# Reading a nanobody interface on a BolA/IbaG family protein

The target was a BolA/IbaG family iron-sulfur metabolism protein from Gammaproteobacteria, and the binder was a 119-residue nanobody.

Target sequence: MHPNEVKKLLSAQIQCEHIEVFGEDQRHYEAILVSDEFSGKMKIKRHRMIYQALGDHMIADIHALSIKAYTPEEFQKLKQQD

Starting nanobody: QVQLVESGGGMVQPGGSLRLSCAASGFTLDDHIMSWVRRAPGKGPEWVSYIIDEEGFTLYADSVKGRFTISRDNAKNTLYLQMNSLKPEDTALYYCARADMFSGLREYWGQGTQVTVSS

The two are predicted to dock like this:
């Protein structure tokens, strides 16, 4: 599956301030999502939201997905690290 | 050290059942997405099932839906795959895997357990 299609699937279900999906080989994907919808959720619950958004595609078409899921506040703090 | 040890494979007739186990050490299962992956002779890996959390969010490949059930026992730190109505095409080496939420799904694998379904 093209990484842009993975991005479309995620964006349709989760409102993101920022989203990037990498997967040039169409076998190993990395997704970076920044969304207020992750506020107050532990990392495992954020990842559940992403797997639910992908549905059957996760197992049929994607297989290997590395996820970085942040709130906008968390993402800003990462940008300010030296 | 992170370790995953699969067991419970064997030879069965078509229509039979097996229950695979995956004993985990070095980490807590409920903090991670866990999966079963199989590799049939001469074929690449096929992701069979995922389990996300205690509330039972699971995914299954269409080829096993209704026949296989993934589960875990957090007290024993053990992942299970109940396989019912087994078919010859289910013959494979079965691995449990920890989905790496930050570096890829194949970071931690066991050595696998062989399941052979033949008439």
């Amino acid at each position: 599956m093209h990484p842009n299609e993975v991005k479309k699937l995620l964006s349709a279900q989760i409102q993101c301030e920022h989203i990037e999906v990498f997967g040039e080989d169409q076998r190993h994907y990395e997704a970076i999502l920044v969304s207020d919808e992750f506020s107050g959720k532990m990392k495992i619950k954020r990842h559940r939201m992403i797997y639910q958004a992908l549905g059957d595609h996760m197992i049929a078409d994607i297989h290997a997905l590395s996820i970085k899921a942040y709130t906008p506040e968390e993402f800003q703090k990462l940008k300010q690290q030296d | 050290q992170v370790q995953l040890v699969e067991s419970g494979g064997g030879m069965v007739q078509p229509g039979g059942s097996l229950r695979l186990s995956c004993a985990a050490s070095g980490f807590t299962l409920d903090d991670h997405i866990m999966s079963w992956v199989r590799r049939a002779p001469g074929k690449g890996p096929e992701w069979v099932s995922y389990i996300i959390d205690e509330e039972g969010f699971t995914l299954y490949a269409d080829s096993v839906k209704g026949r296989f059930t993934i589960s875990r026992d957090n007290a024993k730190n053990t992942l299970y795959l109940q396989m019912n109505s087994l078919k010859p095409e289910d013959t494979a080496l079965y691995y449990c895997a920890r989905a790496d939420m930050f570096s890829g799904l194949r970071e931690y694998w066991g050595q696998g357990t062989q399941v052979t379904v033949s008439s």

The site on the target combined a helical surface, running from Lys43 to Ile59, with a loop and strand spanning His63 to Ile67. Numbering is sequential along each chain and follows no antibody convention. Every structure and outcome described here was computed, and no binding was measured.

Each trial altered the parent sequence, meaning the best nanobody up to that point.

## Trial 1: R106E

Arg106 in the binder's CDR3 had no stable contact with the target. The R106E variant's predicted binding far outperformed that of the parent sequence, and the substitution was kept. Glu106 only grazed target His63, but binder Trp47 gained contact with target Ile59, and binder Met101 with target Lys43. Reversing the charge may have suited a site rich in basic residues.

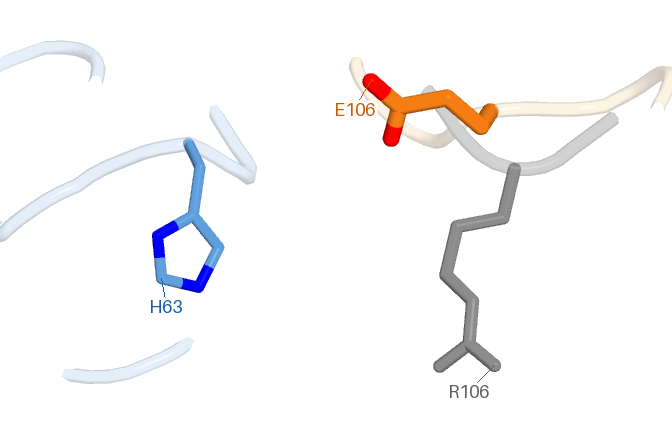
R106E near target His63, with the old binder overlaid on the new pose, the old side chain gray, the new one orange and the target blue. Here and below, any dashes link polar atoms that lie close in one sampled model; only those that persist from model to model count as bonds in the text.

## Trial 2: I52P

Ile52 in CDR2 rested against target Arg48 and Tyr51. The takeaway for I52P was that predicted binding deteriorated sharply. No reliable pose emerged, possibly because proline removed the branched side chain and constrained the backbone.

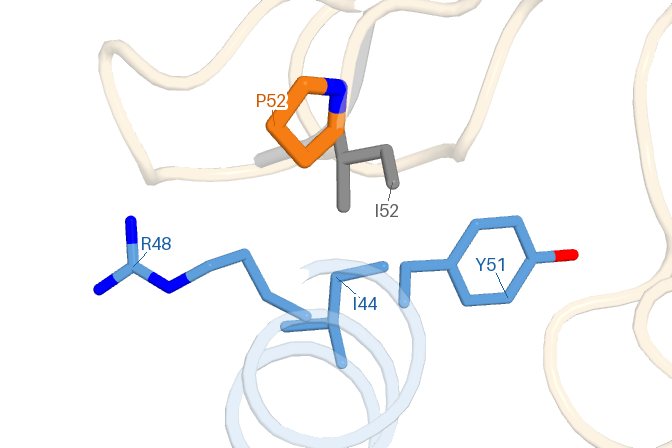
I52P overlaid on the earlier pose, beside target Ile44, Arg48 and Tyr51.

## Trial 3: I52G

Glycine next replaced the same isoleucine beside target Arg48 and Tyr51. In modelled binding, I52G was a large step backward. This variant also lacked a credible pose, and together the two substitutions suggested that isoleucine's nonpolar bulk and shape mattered.

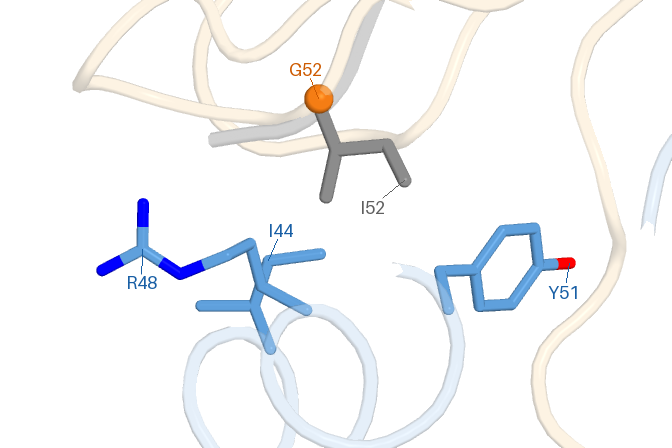
I52G overlaid on the earlier pose, beside target Ile44, Arg48 and Tyr51.

## Trial 4: Y50N

Tyr50 in CDR2 lay against target Tyr51 and Ile59. The Y50N variant was predicted to underperform the parent sequence by a wide margin. Its placement was uncertain, and a short, polar asparagine probably could not cover this hydrophobic patch as a ring had.

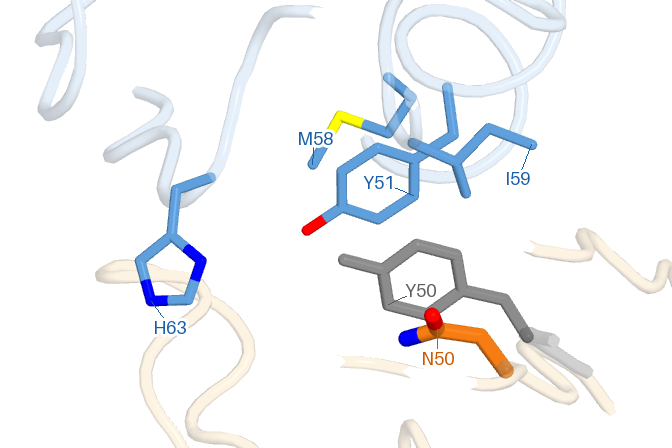
Y50N with target Tyr51, Met58, Ile59 and His63.

## Trial 5: F57W and F102Q

Phe57 in CDR2 contacted target Arg48, Tyr51 and Gln52, while Phe102 in CDR3 made a backbone hydrogen bond to target Ser66. With F57W and F102Q, predicted binding improved, and both entered the parent sequence.

Both new residues retained those contacts, and binder Leu59 shifted from target Met58 to Ile59. Tryptophan's larger ring may have covered its partners more fully, and a backbone bond can survive a change of side chain. Neither substitution was tested alone.

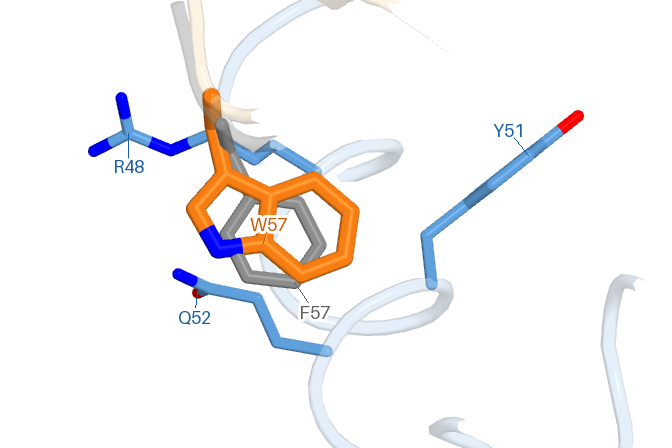
F57W with target Arg48, Tyr51 and Gln52.

## Trial 6: I33M

Ile33 in CDR1 sat against target His47 and Tyr51. In terms of computed binding, I33M was a major setback. The variant had no dependable pose. Methionine is also hydrophobic, so its longer, more flexible shape may have been the difficulty.

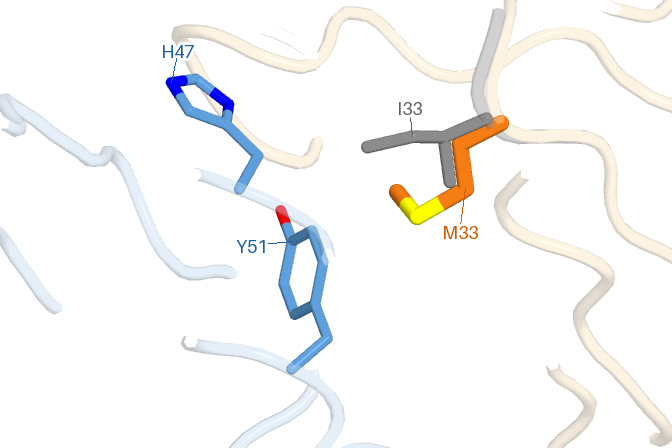
I33M with target His47 and Tyr51.

## Trial 7: E54D and W57E

In CDR2, Glu54 formed a salt bridge with target Lys45, and Trp57 covered target Arg48, Tyr51 and Gln52. The variant carrying E54D and W57E fell far below the parent sequence in predicted binding. It could not be placed with confidence. Losing the aromatic surface seemed the likelier cause, since aspartate preserved the charge at position 54, but this trial could not separate the two.

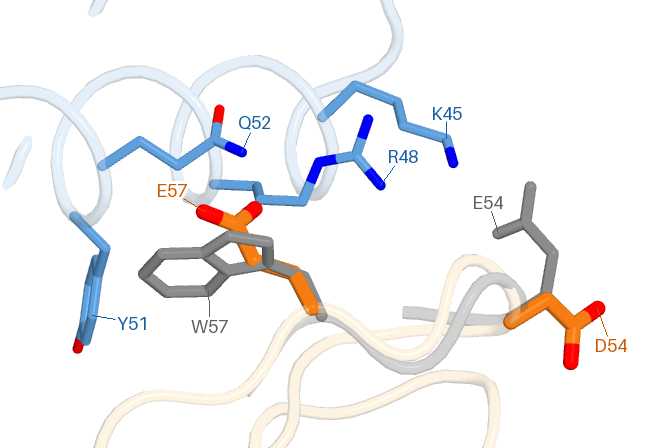
W57E and E54D overlaid on the earlier pose, with target Lys45, Arg48, Tyr51 and Gln52.

## Trial 8: L59D

Leu59 in CDR2 touched target Gly55 and Ile59. The prediction for L59D was that binding deteriorated greatly. No convincing pose was found. Aspartate would have put a charge against a nonpolar surface, and nearby target Asp56 may have repelled it.

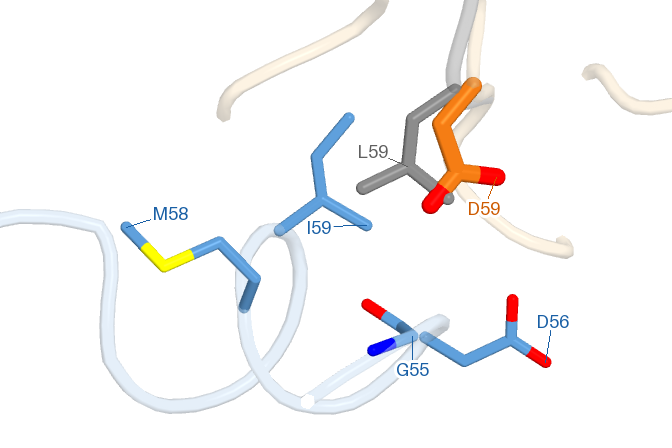
L59D overlaid on the earlier pose, with target Gly55, Asp56, Met58 and Ile59.

## Trial 9: I33L and G104L

Binder Ile33 contacted target His47 and Tyr51, while Gly104 in CDR3 skimmed the target from His63 to Ser66. For expected binding, I33L with G104L was a long step backward, and the pose became uncertain. Altered branching at position 33, crowding at position 104, or both could have been responsible.

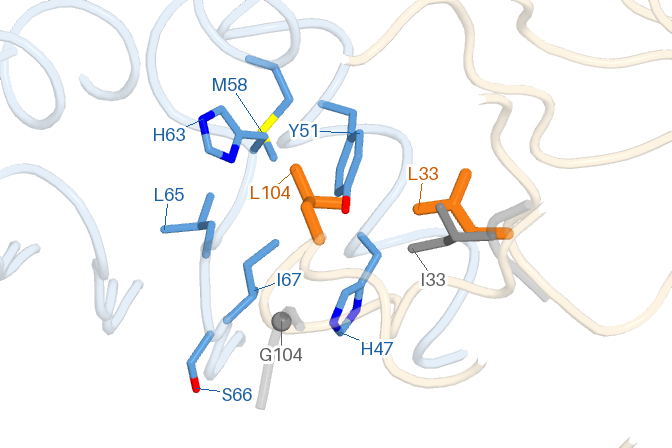
G104L and I33L overlaid on the earlier pose, with target residues including His47, Tyr51, His63 and Ser66.

## Trial 10: A99K

Ala99 in CDR3 made no consistent contact with the target. The A99K variant outperformed the parent sequence in predicted binding and replaced it. Lys99 lay against target Tyr51 and formed a hydrogen bond to the backbone of target His63. Lysine probably served twice here, its hydrocarbon stem meeting the ring and its amino group reaching a carbonyl.

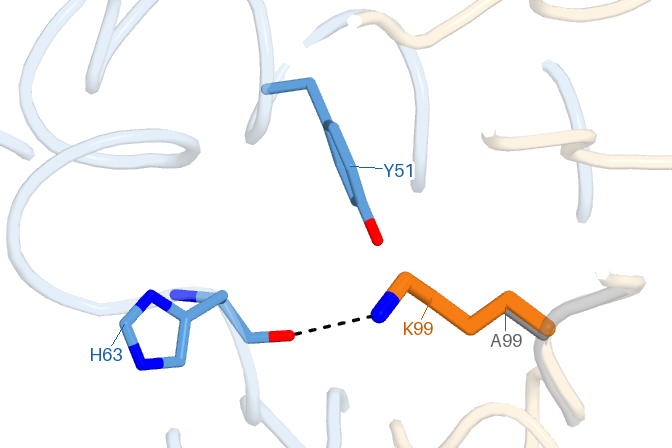
A99K with target Tyr51 and His63.

## Trial 11: Y50F and K99I

Binder Tyr50 met target Tyr51 and Ile59, and binder Lys99 engaged target Tyr51 and the His63 backbone. The takeaway for Y50F with K99I was a steep decline in modelled binding. Phe50 kept the ring's contacts, whereas Ile99 lost the hydrogen bond and scarcely reached target Tyr51. This pointed toward position 99, although a role for the missing tyrosine hydroxyl could not be excluded.

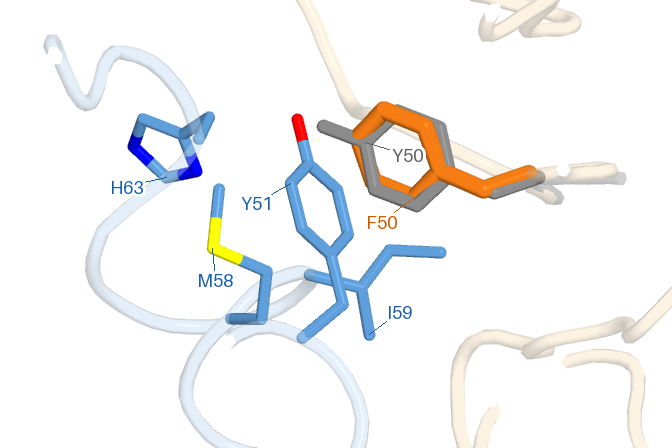
Y50F with target Tyr51, Met58, Ile59 and His63.

## Trial 12: D31S and W57S

Asp31 in CDR1 brushed target Ile44, while binder Trp57 lay across target Arg48, Tyr51 and Gln52. In predicted binding, D31S with W57S was a large loss. Ser31 kept its marginal contact, but Ser57 lost target Tyr51 and only grazed Arg48 and Gln52. The missing ring was the likelier cause, even though binder Leu59 regained contact with target Met58.

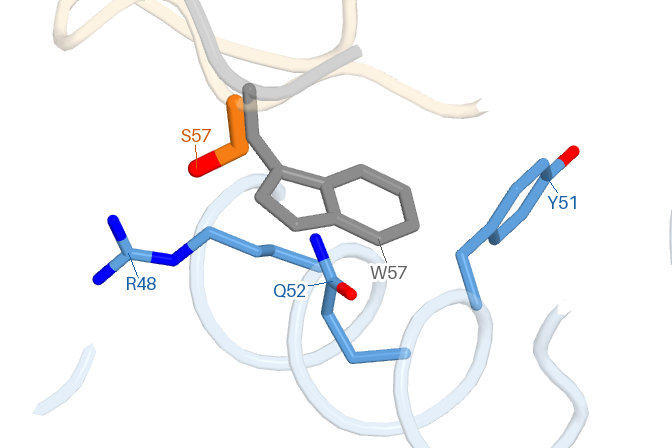
W57S with target Arg48, Tyr51 and Gln52.

## Trial 13: D31S and Y50W

Binder Asp31 lightly touched target Ile44, and binder Tyr50 rested on target Tyr51 and Ile59. The variant with D31S and Y50W underperformed the parent sequence in computed binding. Ser31 remained peripheral, while Trp50 added target Met58 and His63 to its partners. These broader contacts did not explain the decline, and neither substitution was isolated.

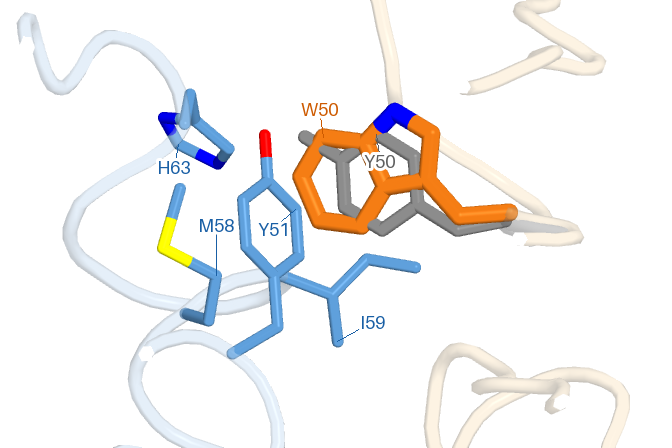
Y50W with target Tyr51, Met58, Ile59 and His63.

## Trial 14: D31E

Binder Asp31, in glancing contact with target Ile44, became glutamate. With D31E, predicted binding held about steady, and the parent sequence was retained. Glu31 touched Ile44 just as lightly, suggesting that extra length mattered little at this edge.

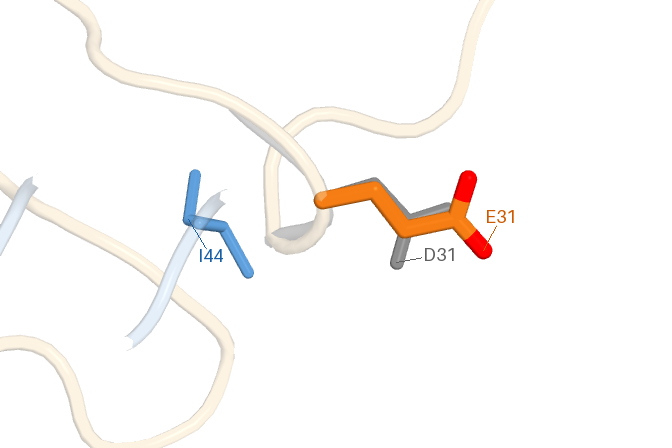
D31E with target Ile44.

## Trial 15: E54D

Binder Glu54, paired with target Lys45, was shortened to aspartate. In modelled binding, E54D was neither a clear gain nor a clear loss, and it was not carried forward. Asp54 preserved the salt bridge, so either acid apparently sufficed. This strengthened the case that W57E had driven the loss in trial 7.

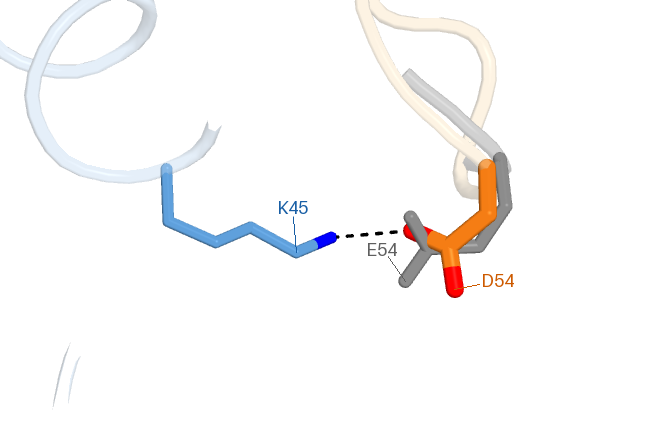
E54D with target Lys45.

## Trial 16: W57F and S103R

Binder Trp57 contacted target Arg48, Tyr51 and Gln52, and Ser103 in CDR3 just reached target Leu65 and Ser66. The variant with W57F and S103R was predicted to bind less well than the parent sequence.

Both positions kept their partners. Binder Leu59 exchanged target Ile59 for Tyr51 and Met58, and binder Gly104 gained a hydrogen bond between its backbone and that of target Leu65. A smaller ring at position 57 or an added positive charge near a basic site might have outweighed that gain, but the contacts did not settle the question.

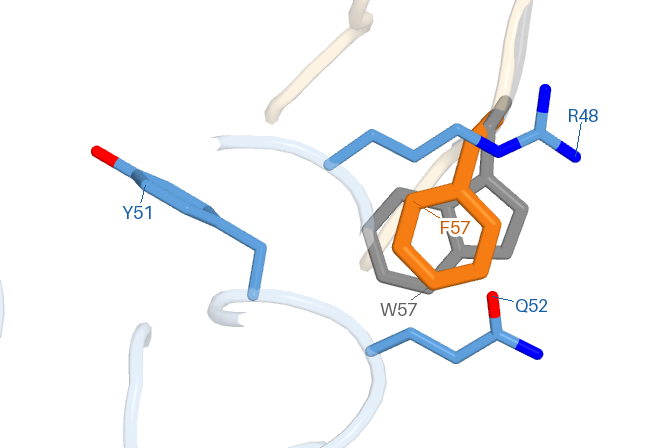
W57F with target Arg48, Tyr51 and Gln52.

## The best design and the target's preferences

The design from trial 10 ranked best, carrying F57W, A99K, F102Q and R106E. Its predicted binding was far better than that of the starting nanobody, and its interface was modelled with confidence.

Final nanobody: QVQLVESGGGMVQPGGSLRLSCAASGFTLDDHIMSWVRRAPGKGPEWVSYIIDEEGWTLYADSVKGRFTISRDNAKNTLYLQMNSLKPEDTALYYCARKDMQSGLEEYWGQGTQVTVSS

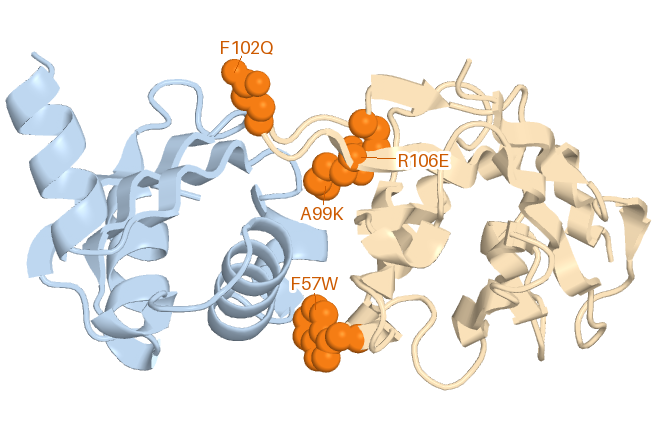
The final complex, with the target pale blue, the binder pale orange and side chains that differ from the start as orange spheres.

The predictions favored a closely fitted hydrophobic surface around target Tyr51 and Ile59. On the binder, this meant isoleucines at 33 and 52, tyrosine at 50, a large aromatic ring at 57 and leucine at 59, supported by framework Trp47. Binder Met101 covered target Ile44 and His47.

Polar contacts bordered this core. Acidic binder residues 53 to 55 paired with target Lys45 and Arg48, with either acid tolerated at 54. Binder Lys99 reached the backbone of target His63, and the backbone of binder Gln102 bonded to target Ser66. Glutamate was strongly preferred to arginine at binder position 106, despite little direct contact.

The predictions argued against small polar or acidic replacements at binder positions 50, 57 and 59, proline or glycine at 52, and even a hydrophobic exchange such as methionine at 33. They favored preserving the shape of the core while adding complementary polar groups around it.